Scientist: A tyrosine sits near the tip of this target, an OmpA family protein from the Bacteroidota/Chlorobiota group, at the end of an exposed strand. The target sequence is MIFATDKAHIHESSYDEMDQLVKLMEEHPGLQLRVEGHTDSRGAEVYNQRLSEDRAKAVKQYLVKAGINGTRITAIGYGESRPIASNDTSDGQNRNRRVELKISYEN

The starting 64-residue minibinder is QLIFQITSQDAERIAPGVYRRTATVTLPDGTVREATSETRVDDDDDDDDDELFLFIPRAALRLQ

Structure prediction before any mutation:
Amino acid sequence: MIFATDKAHIHESSYDEMDQLVKLMEEHPGLQLRVEGHTDSRGAEVYNQRLSEDRAKAVKQYLVKAGINGTRITAIGYGESRPIASNDTSDGQNRNRRVELKISYEN
Amino acid sequence: QLIFQITSQDAERIAPGVYRRTATVTLPDGTVREATSETRVDDDDDDDDDELFLFIPRAALRLQ
């Protein structure tokens, strides 16, 4: 398998924010987290799919390493398939390059 | 059921070592709030890893 050399990592400037998310999930054991990775439409679709998956997994991996049960966390990459703004403008591309954190209660 | 959503844009490099982070928070009633932060970092890895700068506004982490 050839794609193992490009790994997404959470930058250390975001650790305080990630730790606050850990604390929220620890304080509310019924919370579920869905992490969605997204890209703009530039570049190869297959590459964007992998990038978005790797970014979502990096978020999950941080939380699991901090002690959150992985069954509470879904990590999914959508590549470029879920735009929220126009890919024809720089501002729209910036908005499409994103990670979404969807917080819900288990039923 | 969904309680809230945070959308964290990829950081924009606006100057050497300075990144702008933008996030939006969607509340259960559909209200959307946007927040921006600028962060200075020492950049010594530029090729091997994809660095993810997440912005999670603190107000979004307070449950009522």

Colleague: That tyrosine is target Y105. The binder's first strand pairs with target V99 to Y105, while its long closing loop crosses the target's H9 to H28. All structures and outcomes here are computed predictions, not measurements.

Scientist: Each step edits the binder, starting from the running best. First come T39S, L52K and L54K. Strand residue T39 grazes target S13; in the loop, L52 packs on target I10, R55 and V99, and L54 on M18 and V99. Tighter or looser?

Colleague: Looser, as predicted. S39 and K52 hold no steady contact, and K54 only brushes target Q20. Charged lysines probably suit that largely hydrophobic patch poorly.

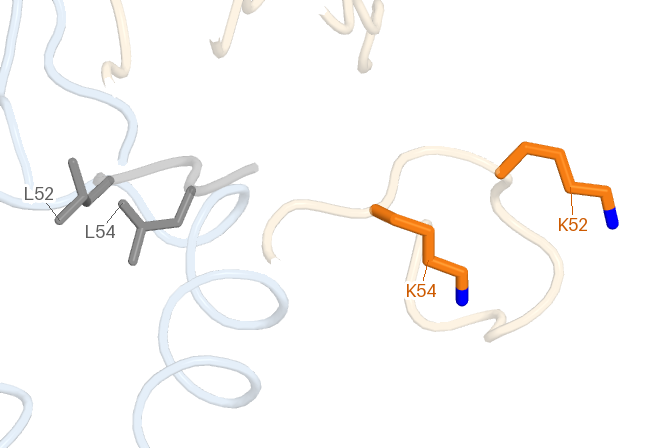
L52K and L54K, with the old binder overlaid on the new pose; close-ups show old side chains gray, new ones orange and any nearby target residues blue. Each close-up shows one of several predicted models, with close polar atoms joined by dashes; the text counts only contacts that most of the models share.

Scientist: Take L2F, T7H and L61V. Strand residues L2 and T7 touch target K102 and R98/E100 respectively, and loop residue L61 touches Q20. Does this at least match the running best?

Colleague: No, it is predicted to fall short. F2 adds target R34 and I103, but H7 loses R98 and V61 makes only glancing contact. The shorter valine may contribute, though nothing isolates it.

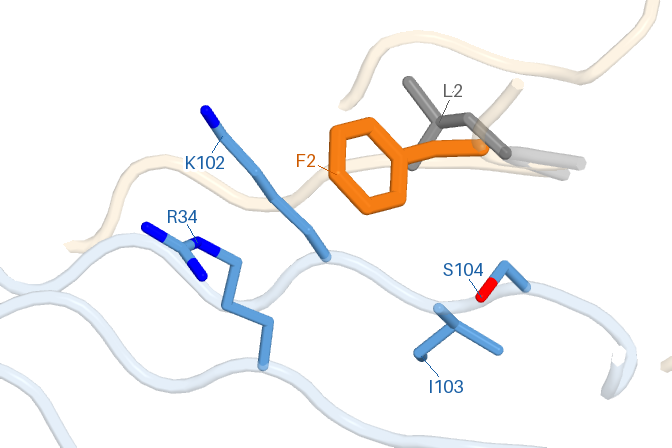
L2F beside target R34, K102, I103 and S104.

Scientist: Which way do T7S, S8K and R21E move binding? T7 touches target R98 and E100, S8 pairs with V99's backbone, and R21, on another binder strand, salt-bridges target E17.

Colleague: Sharply downward in the prediction, with no reliable placement of the binder. Repulsion between binder E21 and target E17 is one possible cause.

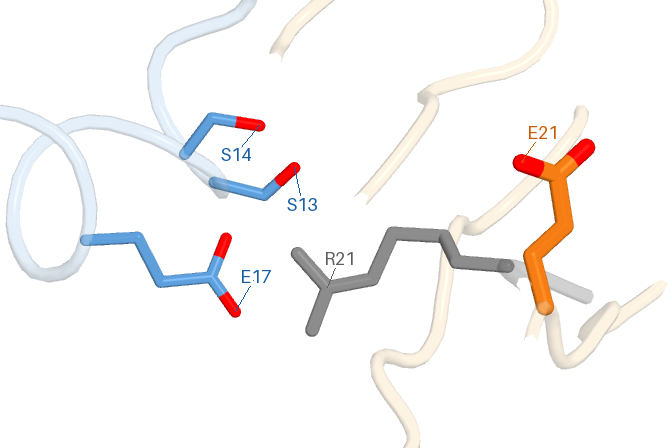
R21E, overlaid on the earlier pose, near target S13, S14 and E17.

Scientist: Loop residue D10 salt-bridges target R55 and hydrogen-bonds to R97's backbone. Does D10P make a better or worse binder?

Colleague: A worse one, by prediction. Proline still touches target R97 but loses both bonds. These arginines likely favor an acidic neighbor.

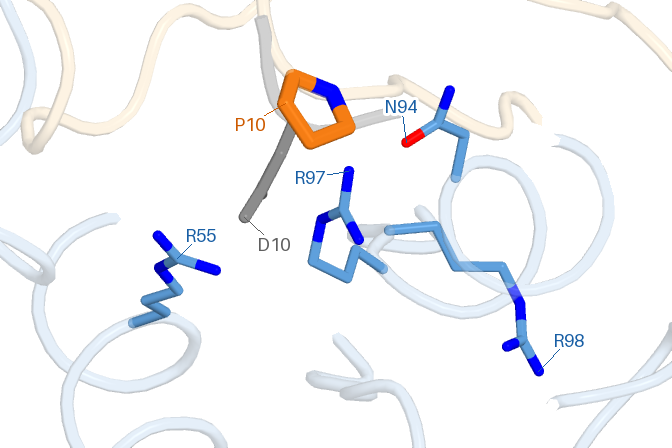
D10P near target R55, N94, R97 and R98.

Scientist: L2 rests on target K102. Tighter or looser after L2R?

Colleague: Predicted tighter, so it becomes the running best. R2 pairs with target Y105's backbone, replacing binder Q1, and packs on Y105 and N107. Binder L63 and Q64 also reach Y105, apparently gathering both chain ends around the tyrosine.

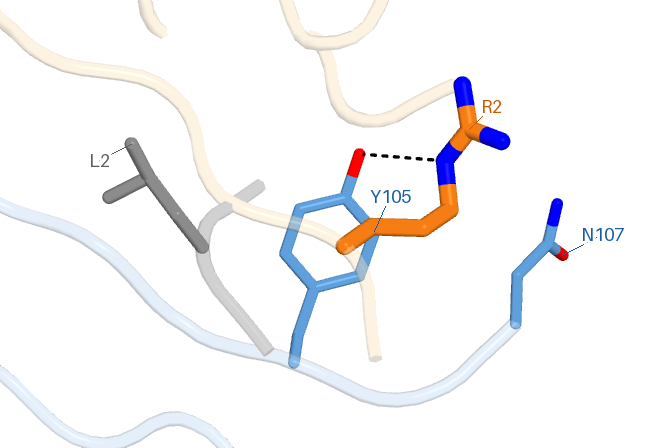
L2R by target Y105 and N107, with the old binder overlaid on the new pose.

Scientist: Next, T7I, L52G and L63R. T7 touches target R98 and E100, L52 packs on I10 and V99 and pairs with H9 and H11, and loop residue L63 covers L24, H28 and Y105. Does this clear the bar?

Colleague: No, it is modelled far below. I7 keeps its partners, G52 loses steady contact, and R63 trades packing for a hydrogen bond to target Y105. Losing both leucines plausibly uncovers hydrophobic surface.

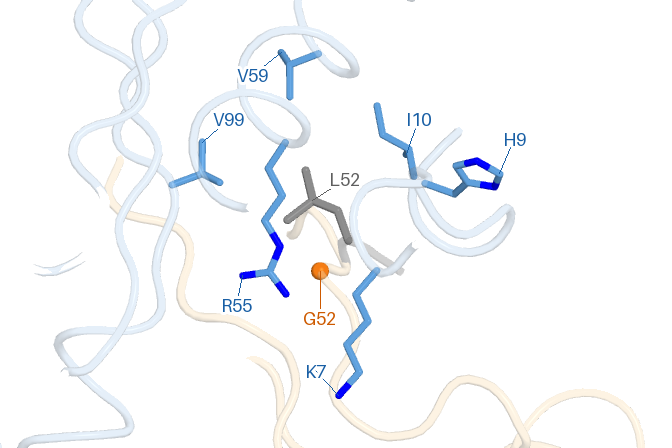
L52G near target H9, I10, R55 and V99.

Scientist: And the direction for T7N, E51L and L63M? T7 and L63 sit as before, and loop residue E51 touches target H11.

Colleague: Downward, computationally. N7 loses target R98, while binder L51 adds H9 and R55, and M63 adds L31. Elsewhere, binder L52 leaves target V99 and Q64 loses its bond to Y105, which may outweigh the gains.

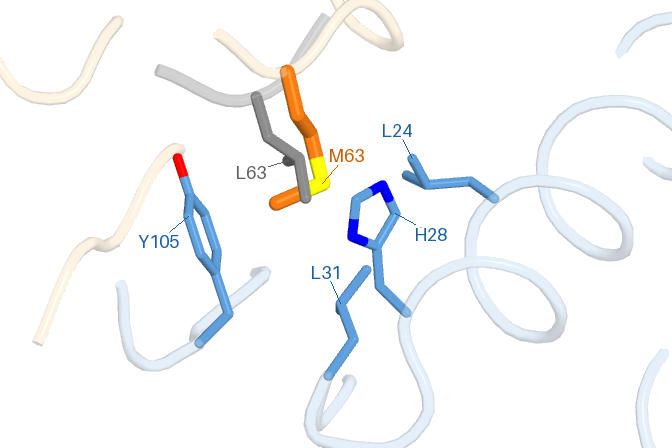
L63M among target L24, H28, L31 and Y105.

Scientist: R2 holds target Y105 and N107, strand residue Q5 touches K102, and loop residue F53 lies on H11. Better or worse with R2V, Q5S and F53V?

Colleague: Much worse, the prediction says. S5 and V53 keep their partners, but V2 merely grazes target I103 and S104. Binder L63 and Q64 leave Y105, suggesting the arrangement around it comes apart.

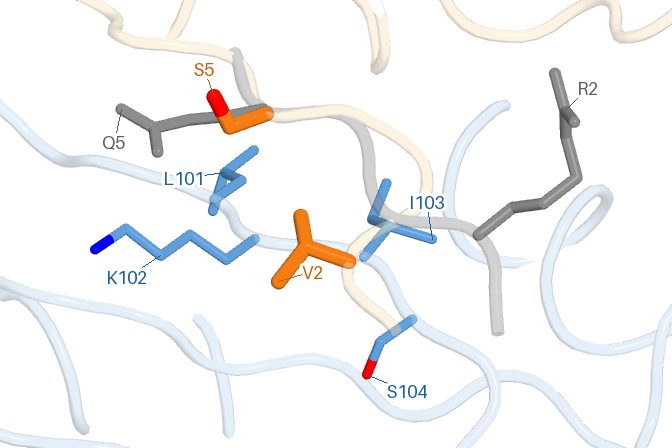
R2V and Q5S along target L101 to S104, with the old binder overlaid on the new pose.

Scientist: R2 holds target Y105, D10 now salt-bridges R55 and R97, and L61 touches Q20. Tighter or looser with R2A, D10S and L61E?

Colleague: Predicted far looser, with no trustworthy pose. Several anchors may fail together, so no single edit takes the blame.

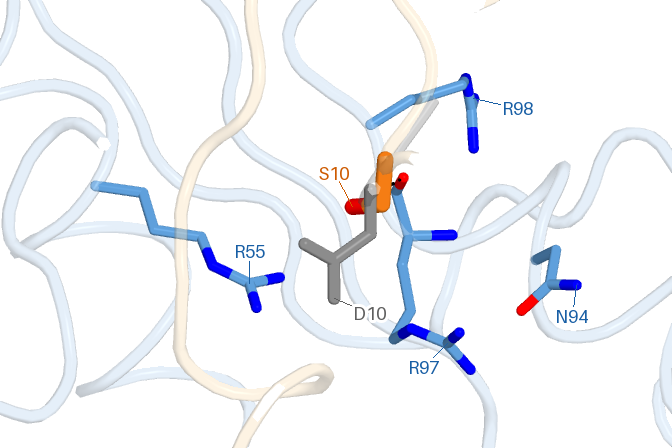
D10S near target R55, N94, R97 and R98.

Scientist: Q5 lies against target K102. Does Q5V keep up with the running best?

Colleague: Yes, it roughly matches it in the prediction, but isn't carried forward. Valine suits strands and still packs on K102, so glutamine's amide seems dispensable.

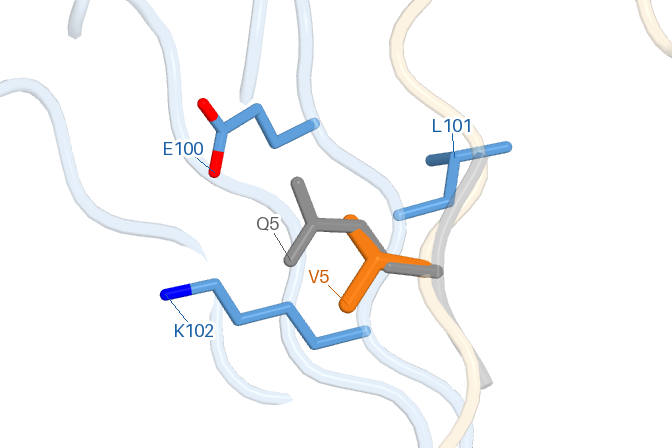
Q5V beside target E100, L101 and K102.

Scientist: Strand residue I3 touches target S104. Where does I3Y take binding?

Colleague: Down, as modelled. Y3 still touches S104, while binder Q9 gains target N94 and Q64 loses its bond to Y105. These contacts don't clearly explain the drop.

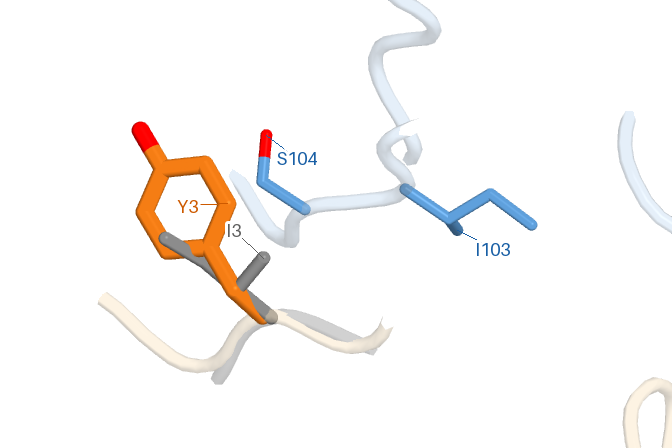
I3Y beside target I103 and S104.

Scientist: Consider F4T, D50N and E51T. Strand residue F4 pairs with target I103 and packs on it and Y105; loop residues D50 and E51 touch target L51 and H11 respectively. Better or worse?

Colleague: Better by prediction, and the new running best. T4 keeps only the backbone pairing. N50 and T51 hydrogen-bond to target H9, N50 packs on D6 and K7, and binder D49 bonds to target Y47. Neutral polar residues may seat this loop better, though the edits share the credit.

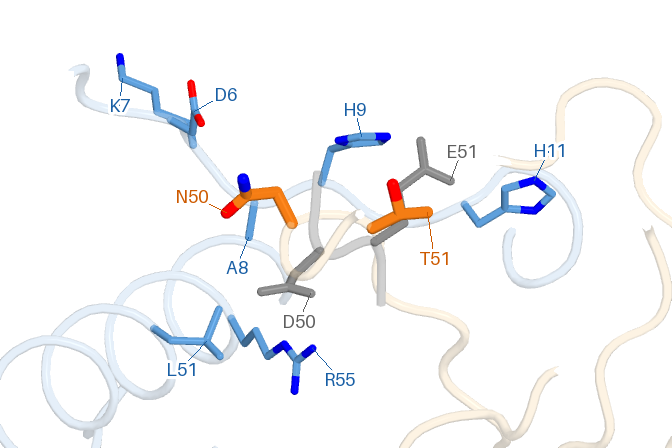
D50N and E51T near target D6, K7, H9, H11 and R55.

Scientist: L61 now packs on target Q20 and L21. Tighter or looser after L61E?

Colleague: Much looser, as computed. E61 only skims Q20, and binder L63 loses target H28. This helix face probably wants hydrophobic cover rather than a charge.

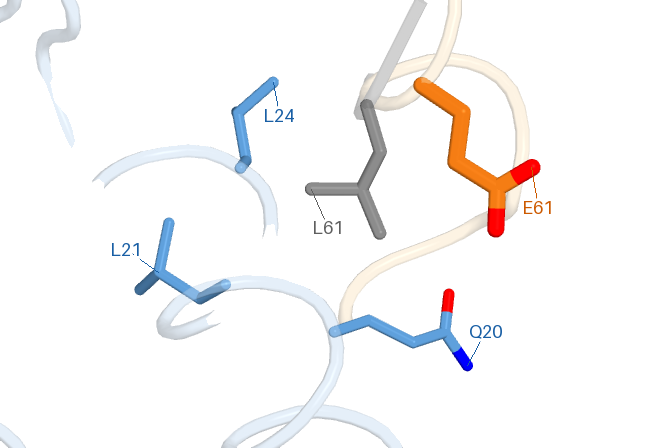
L61E near target Q20, L21 and L24.

Scientist: F53 lies on target H11. Does F53P meet the bar?

Colleague: No, it is predicted to miss widely. Proline just brushes target H11, S13 and S14; binder D49 loses target Y47, and D10 its salt bridge to R97. Its restricted backbone may reshape the loop.

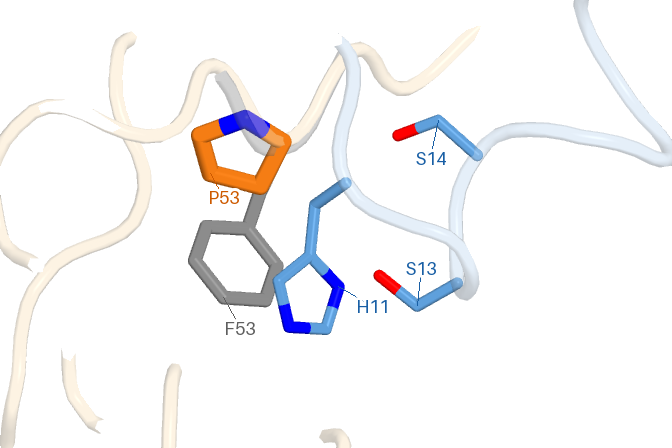
F53P near target H11, S13 and S14.

Scientist: I3 touches target S104, Q5 bonds to E100 and touches K102, and S8 pairs with V99. Which direction for I3T, Q5T and S8I?

Colleague: Predicted binding stays put, and so does the running best. T3 hydrogen-bonds to target S104, T5 keeps only K102, and I8 adds L101. Binder L52 and L54 leave target V99, so gains and losses may cancel.

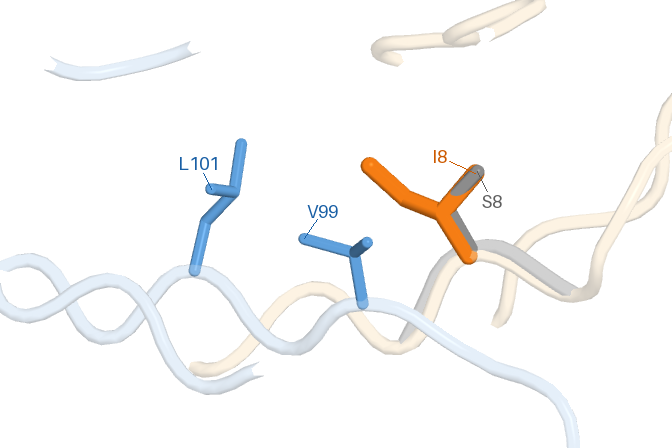
S8I beside target V99 and L101.

Scientist: R2 holds target Y105 and N107. Better or worse with R2F?

Colleague: Worse, in the prediction. F2 settles on target K102, as the original leucine does, and binder L63 leaves Y105. Arginine's long, polar side chain seems to favor the placement by the tyrosine.

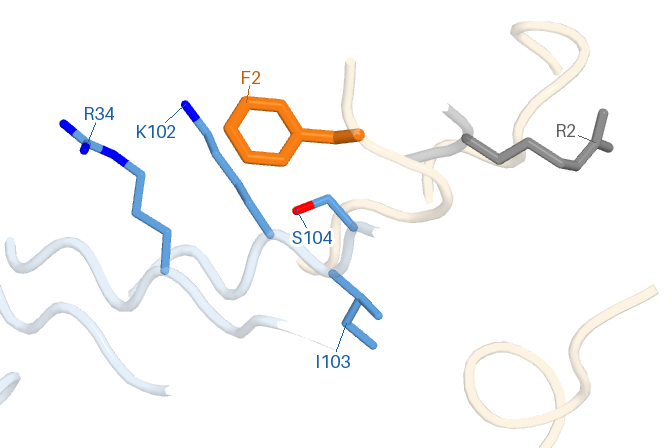
R2F near target R34, K102, I103 and S104, with the old binder overlaid on the new pose.

Scientist: Now Q1L, F55M and L63E, all in loops. Q1 touches target S104, F55 grazes E17, and L63 covers L24, H28 and Y105. Tighter or looser?

Colleague: Far looser, as predicted. M55 still grazes target E17, L1 and E63 lack steady contact, and binder R2 loses its pairing with Y105. A charge replacing L63 is a plausible cause, but isn't isolated.

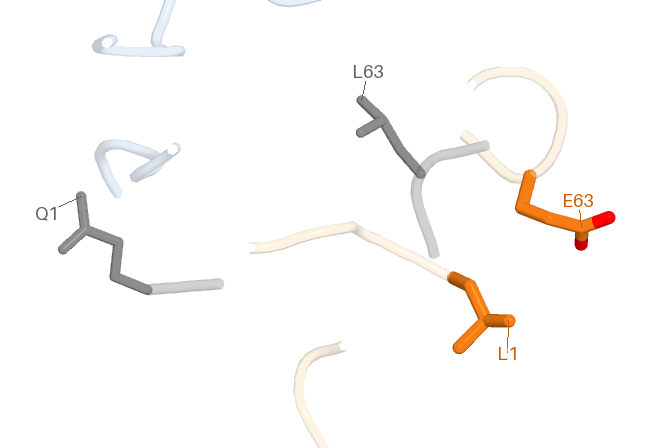
L63E and Q1L, with the old binder overlaid on the new pose.

Scientist: Which design is best overall?

Colleague: The one carrying L2R, F4T, D50N and E51T, confidently modelled and predicted to bind far better than the start: QRITQITSQDAERIAPGVYRRTATVTLPDGTVREATSETRVDDDDDDDDNTLFLFIPRAALRLQ

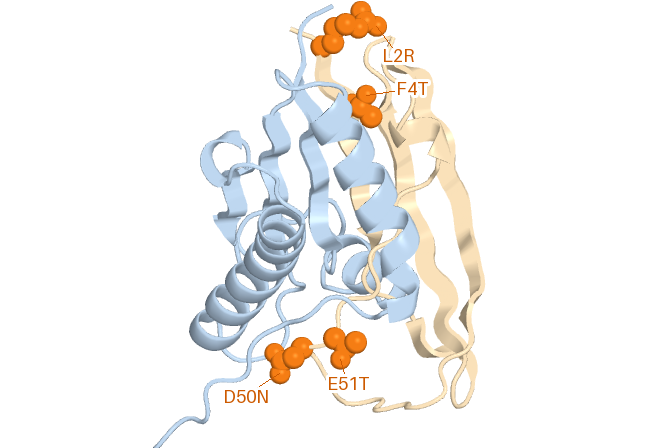
The final complex, with the target pale blue, the binder pale orange and changed side chains as orange spheres.

Scientist: What does this target want from a binder?

Colleague: The predictions favor a strand paired along target V99 to Y105, with binder R2 at the tyrosine and an acidic D10 facing target R55 and R97. Binder positions 3, 5 and 8 accept some small or branched replacements.

In the binder's loop, they favor polar N50 and T51 at target H9, F53 on H11, and leucines at 52, 54, 61 and 63 covering target V99 and the helix around L21 and L24. They disfavor proline at binder 10 or 53, tyrosine at 3, phenylalanine at 2 and glutamate at 61. Charges replacing the other loop leucines also look unfavorable, though that evidence comes only from combined edits.